Mutating a nanobody against a DUF3509 domain-containing protein

The target is a DUF3509 domain-containing protein, and the sequence used here may be a single domain of it.

Target sequence: MERICSLLNEALTPYQTHLGTADPSGNRQLTVHDPLSGITLRRTVSERQLQEQRLLIDLVDGLHRDLQIAEGRLQPCVIAALQHRQQPQGTFA

The binder is a nanobody (VHH) of 115 residues that starts as: QLQLVESGGGLVQAGGSMRLSCAASRNVIFDAMGWHRQAPGKQRELVAKISRFGTNYADSVKGRFTISRDNTKNTVYLQMNSLKVEDTAVYYCAAYRAGDNRVYWGQGTQVTVSS

The site on the target combines helical residues (E10 to L12, H64 and L67), the strand residue D34, and loop stretches at T13 to Q16, P35 to S37 and Q68 to E71. Numbering runs sequentially along each chain and follows no antibody scheme. All structures and binding effects here come from computation, and none has been measured. Each variant is made from the parent, the best design so far, and is compared with it.

What happens with S51P in the binder's CDR2 and N101E in its CDR3?

The variant is predicted to bind worse, so the starting design remains the parent. Proline restricts the backbone and glutamate adds a negative charge, but neither design can be placed reliably on the target, so contacts cannot explain the result.

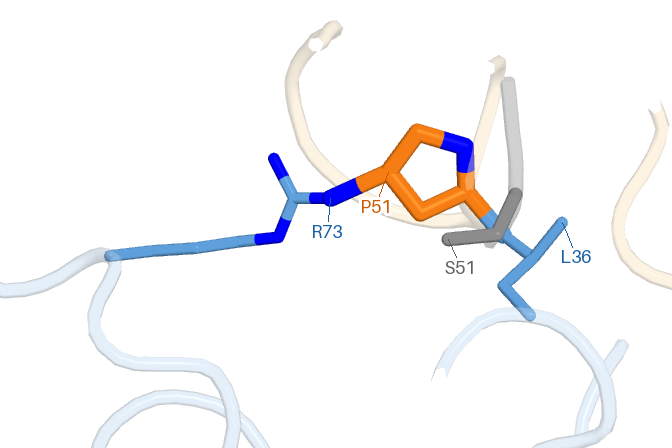
S51P near target L36 and R73, with the old binder laid onto the new pose, the old side chain gray, the new one orange and target residues blue. These views use one predicted model apiece and draw its polar contacts as dashes; the text counts only contacts that most of the models share.

How does the binder respond to R52N in CDR2 with Y96T in CDR3?

Predicted affinity is lower, and both mutations are dropped. A long cationic side chain and an aromatic ring give way to small polar groups. With no dependable pose before or after, the cause stays open.

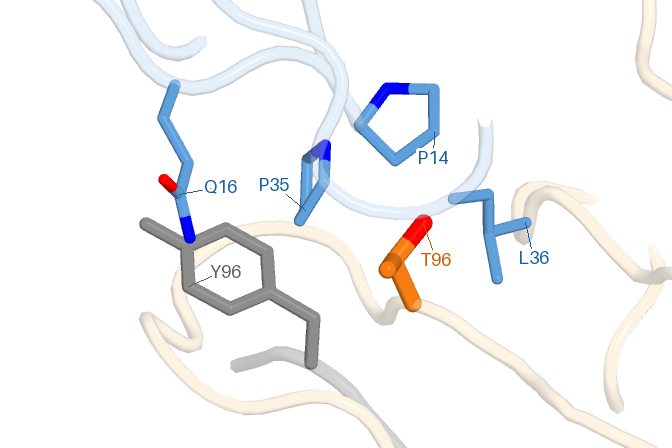
Y96T beside target P14, Q16, P35 and L36.

What about F53L in CDR2 together with Y96H?

This pair is computed to be unfavorable. Leucine keeps position 53 hydrophobic without a ring, and histidine puts a smaller, more polar ring at 96. The binding geometry remains unresolved, and the parent stands.

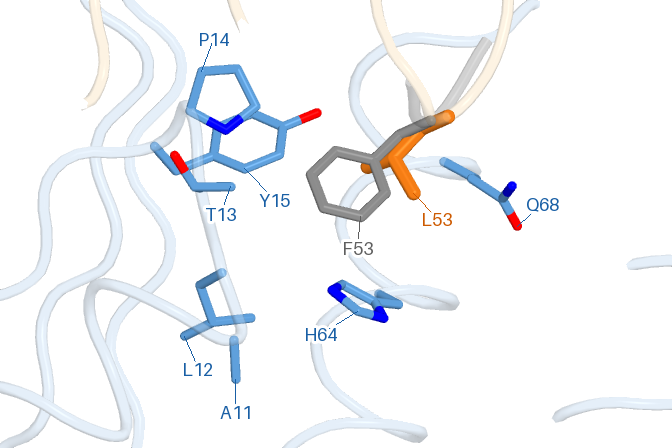
F53L with target A11 to Y15, H64 and Q68.

What do F53V and N101T do together?

They are predicted to weaken binding and are not kept. Both introduce short, beta-branched side chains, but again there is no trustworthy pose from which to read a reason.

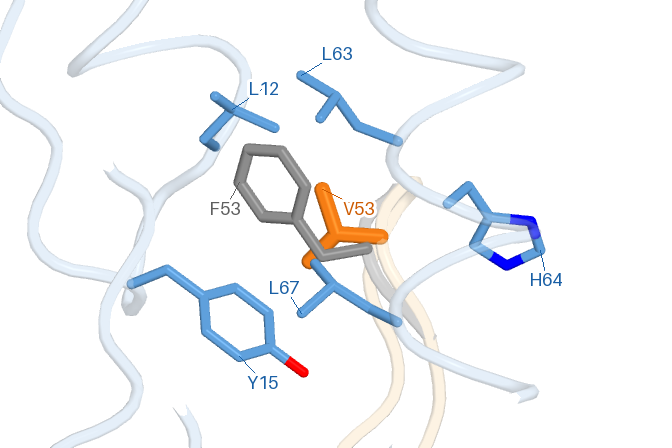
F53V near target L12, Y15, H64 and L67, with the old binder laid onto the new pose.

How do F53W and N56T, both in CDR2, fare?

The variant is predicted to bind far better and becomes the parent. Where the starting design has no reliable placement, this one settles into a defined pose. Binder W53 lies against target Y15 and H64 and hydrogen-bonds to the backbone of target T13, while its own backbone bonds to target R73. Binder T56 rests on target E71 and hydrogen-bonds to both E71 and R73.

Tryptophan offers a broader ring than phenylalanine and an NH donor, which plausibly suits a patch of aromatic side chains and accessible backbone. Threonine's hydroxyl suits the charged residues nearby. Because the mutations arrive together, neither can take sole credit.

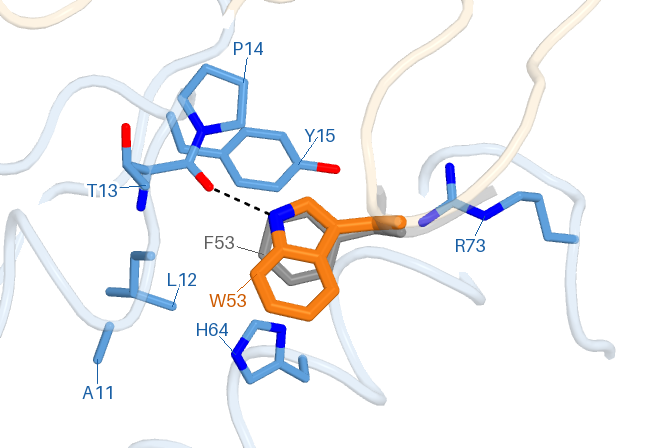
F53W with target A11 to Y15, H64 and R73.

What comes of the neighboring CDR3 mutations A95P and Y96L?

Predicted affinity is far lower, and the parent is retained. In the parent, binder A95 only grazes target L36, whereas Y96 lies across target P14, Q16, P35 and L36. The variant has no reliable pose. Leucine may fail to cover that surface, and proline may distort the base of the loop.

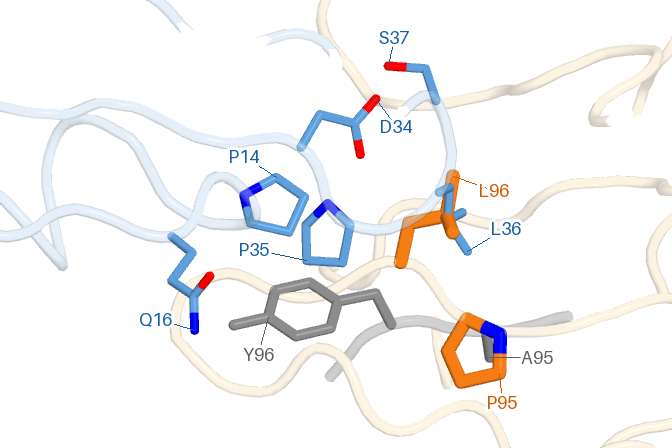
A95P and Y96L overlaid on the parent's pose, near target P14, Q16 and D34 to S37.

What is the effect of A32Y in CDR1 with W53H?

The variant is far inferior by the score and is set aside. The parent's small A32 fits against target P14 and L36, and its W53 against target Y15 and H64; after mutation, the placement becomes uncertain. Tyrosine may be too bulky at 32, histidine too small at 53, or both.

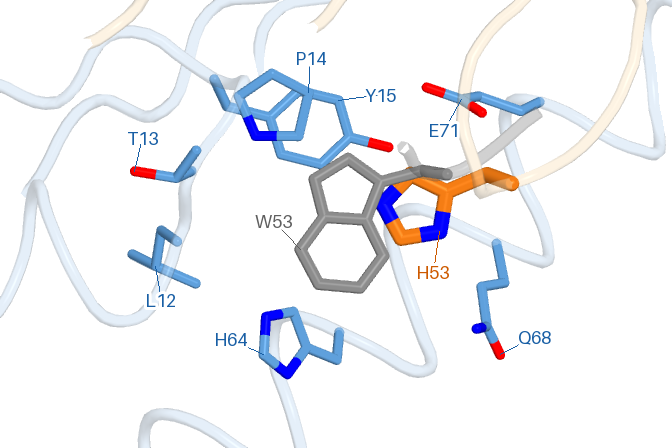
W53H with target L12 to Y15, H64, Q68 and E71.

How does CDR3 take Y96N and N101R?

These mutations are predicted to weaken binding greatly, so the parent stays. They replace the ring that covers target P14, P35 and L36 and the asparagine that hydrogen-bonds to target Q16. No dependable pose remains, although lost nonpolar packing is a reasonable guess at part of the cause.

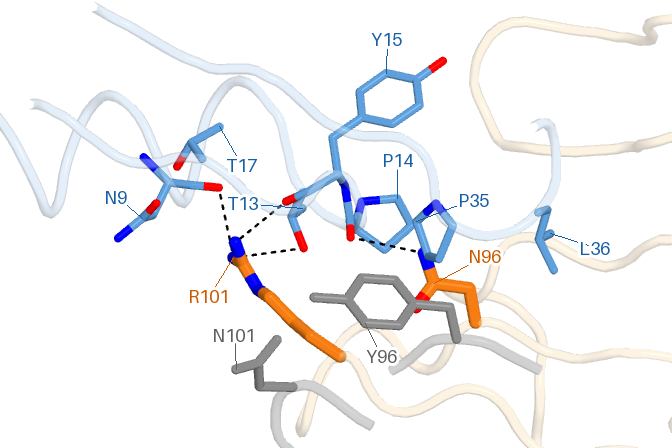
Y96N and N101R with target N9, T13 to Y15, T17, P35 and L36.

What follows from M33F in CDR1 and R52H in CDR2?

The variant is predicted to bind worse and is not carried forward. Binder residue 33 only brushes target L36, whether methionine or phenylalanine. R52 leans on target P14, whereas H52 lies against target T13 and hydrogen-bonds to its backbone. Binder A32 also loses its packing against target L36. The new hydrogen bond apparently does not make up for the nonpolar contact given up.

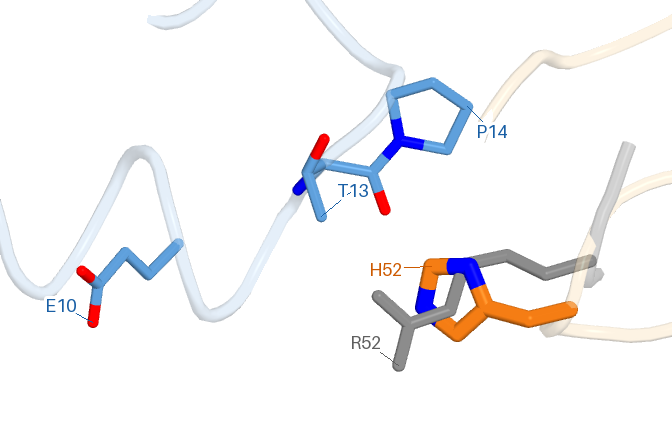
R52H beside target E10, T13 and P14.

What if G34L in CDR1 is combined with G54R in CDR2?

The combination is computed to be highly unfavorable, leaving the parent in place. Binder G34 has marginal contact with target L36, as G54 does with target R73, and the variant cannot be placed with confidence. The glycines may provide needed room or backbone freedom, and an arginine at 54 could be repelled by target R73.

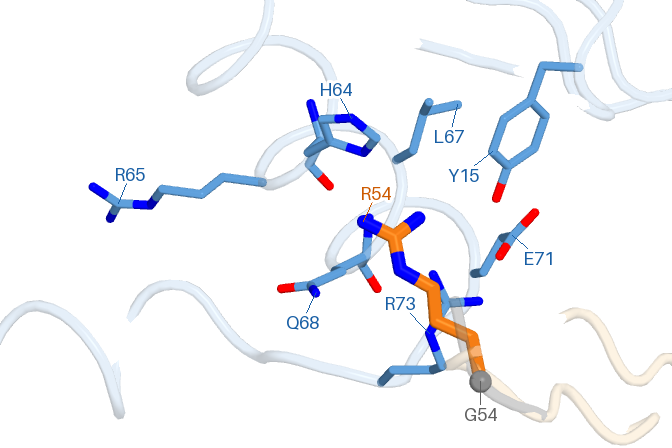
G54R overlaid on the parent's pose, near target Y15, H64, Q68, E71 and R73.

How do V28I in CDR1 and W53F compare with the parent?

The variant is predicted to bind far worse and is discarded. Binder V28 has no persistent contact with the target, while W53F removes the indole that packs against target Y15 and H64 and bonds to the T13 backbone. The defined pose disappears even though T56 is still present. That points to tryptophan as important, though an indirect effect of V28I cannot be excluded.

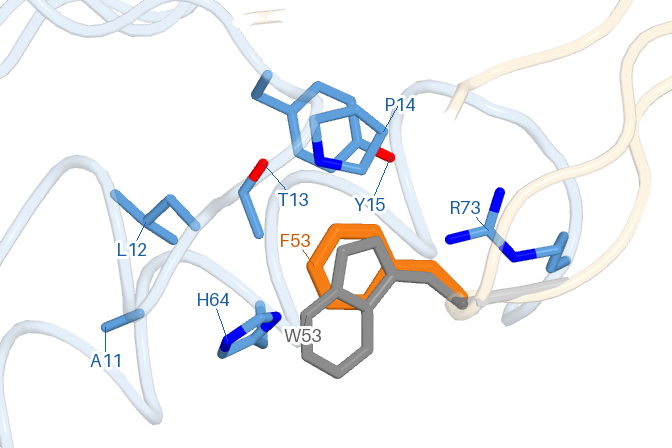
W53F overlaid on the parent's pose, with target A11 to Y15, H64 and R73.

What do S51E in CDR2 and D100E in CDR3 bring?

They are predicted to strengthen binding, and the variant becomes the parent, keeping W53 and T56. Binder S51 sits against target P14, whereas E51 packs against target Y15 and hydrogen-bonds to it. Binder residue 100 makes no lasting contact in either form.

The pose also shifts. Binder A32 trades target L36 for Y15. Binder K49 gives up its packing against target D34 and its salt bridge with E71, and gains hydrogen bonds to target Y15 and the L67 backbone. A carboxylate is a good partner for a tyrosine hydroxyl, so fuller engagement of Y15 is a plausible explanation, but S51E is not tested apart from D100E.

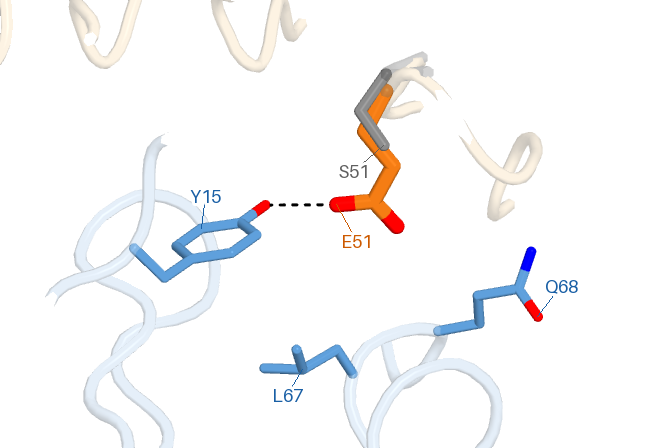
S51E near target Y15, L67 and Q68, with the old binder laid onto the new pose.

What happens when E51D is paired with Y96V?

Predicted affinity is far lower, so E51 and Y96 stay. In a shifted pose, binder D51 no longer bonds to target Y15; it forms a salt bridge with target R73 but sits near the like-charged E71. Binder V96 still touches target P35 and L36 but misses P14 and Y15, which the parent's tyrosine reaches.

Elsewhere, binder K49 gains a salt bridge with target E71 while approaching the positive R73, and binder R52 gains packing against target T13. Binder A32 leaves target Y15, and the hydrogen bonds from K49 and W53 to the target backbone at L67 and H64 are lost. The shorter side chains seem unable to maintain the arrangement around Y15, despite the new salt bridges.

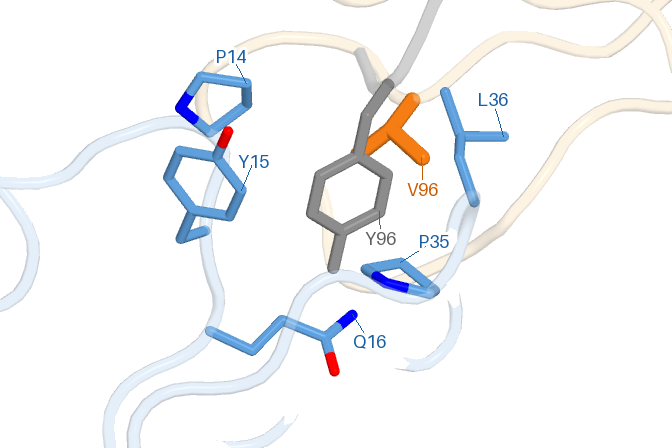
Y96V beside target P14, Y15, Q16, P35 and L36.

Where do D31T in CDR1 and Y57D in CDR2 lead?

The variant is far inferior by the score and is not kept. Binder D31 only skims target P14, and Y57 only skims target A70, yet the variant has no reliable pose. Such light contacts do not explain so large a loss.

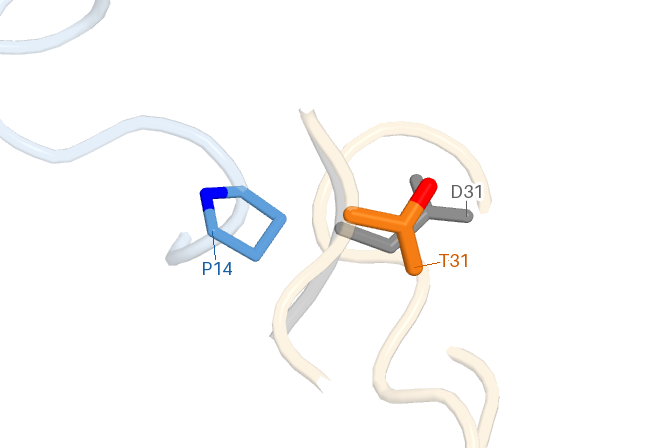
D31T overlaid on the parent's pose, next to target P14.

How does the interface respond to T56Q and Y96W?

The pair is computed to be strongly unfavorable, and the parent holds. Binder T56 now nestles against target Q68, I69 and A70, while Y96 spans target P14, Y15, P35 and L36. Both replacements are larger, and the placement becomes uncertain, which suggests that at least one of these positions has little spare room.

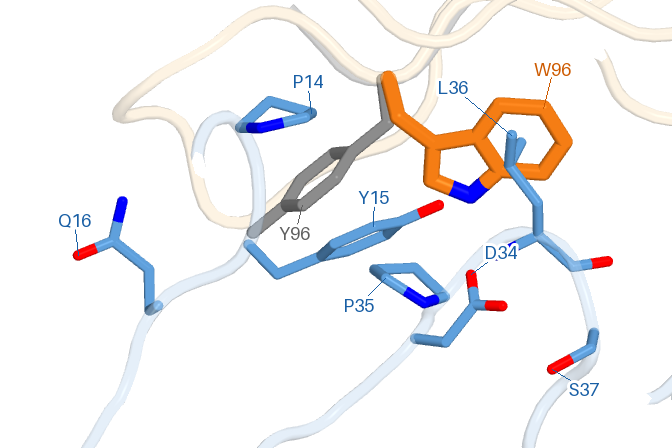
Y96W overlaid on the parent's pose, with target P14 to Q16 and D34 to S37.

What does W53H do alongside Y104S in CDR3?

The variant is predicted to bind far worse and is dropped. In this parent, W53 lies among target L12, Y15, H64, L67 and Q68 and hydrogen-bonds to the H64 backbone, while binder Y104 makes no consistent contact. No dependable pose survives. Histidine probably fills too little of this largely hydrophobic patch, in line with the earlier replacements of W53, though Y104S could also affect the nanobody itself.

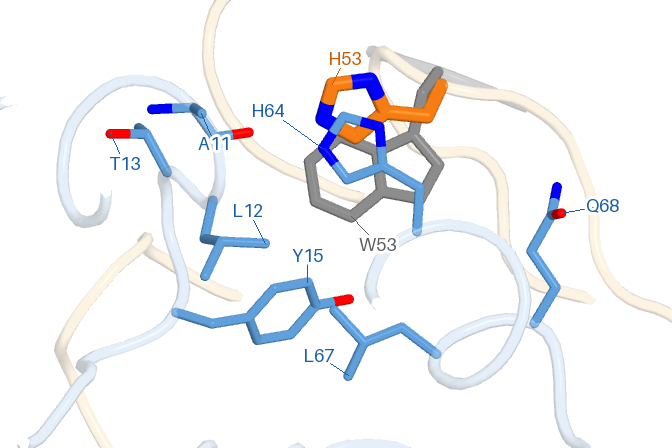
W53H overlaid on the parent's pose, near target L12, Y15, H64, L67 and Q68.

What about R52W in CDR2 with R97W in CDR3?

These mutations are predicted to weaken binding sharply, and neither is adopted. The parent's R52 hydrogen-bonds to the backbone of target E10 and T13, and its R97 has only glancing contact with target P14. The variant cannot be placed reliably. Tryptophan lacks arginine's flexible reach and multiple donors, and the added bulk may also obstruct the fit.

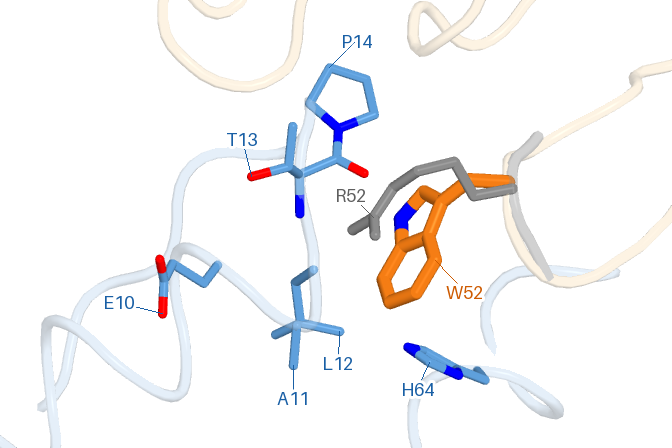
R52W overlaid on the parent's pose, with target E10 to P14 and H64.

The best design overall carries S51E, F53W, N56T and D100E. It is predicted to bind far better than the starting design, and its modelled interface is moderately confident.

Final sequence: QLQLVESGGGLVQAGGSMRLSCAASRNVIFDAMGWHRQAPGKQRELVAKIERWGTTYADSVKGRFTISRDNTKNTVYLQMNSLKVEDTAVYYCAAYRAGENRVYWGQGTQVTVSS

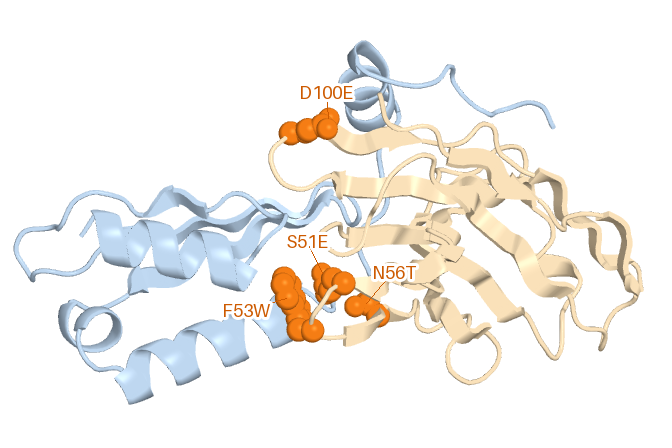
The whole final complex, with the target pale blue, the binder pale orange and the side chains that differ from the start as orange spheres.

The predictions favor a binder that surrounds target Y15, chiefly through CDR2. That means tryptophan at 53 for the patch formed by target L12, Y15, H64 and L67, and glutamate at 51, long enough to bond to Y15. Binder K49 also bonds to Y15 and forms a salt bridge with target D34. An arginine at 52 reaches the target backbone at E10 and T13, and a compact threonine at 56 fits against target Q68 to A70.

Around target P14, P35 and L36, the predictions favor tyrosine at binder position 96, supported by the small nonpolar A32, A98 and V103, with N101 against target Q16. The framework contributes too, with H36 on target L36 and L46 on target S37 and A70. Binder D59 lies near the like-charged target E71, a possible weakness that no variant tests.

The predictions argue against smaller residues at 53, a shorter acid at 51, replacing R52 or Y96, and adding bulk at A32, G34 or G54. Even lightly engaged positions such as D31 and Y57 cannot be assumed free to change. Since every variant carries paired mutations, these preferences for individual positions remain inferences.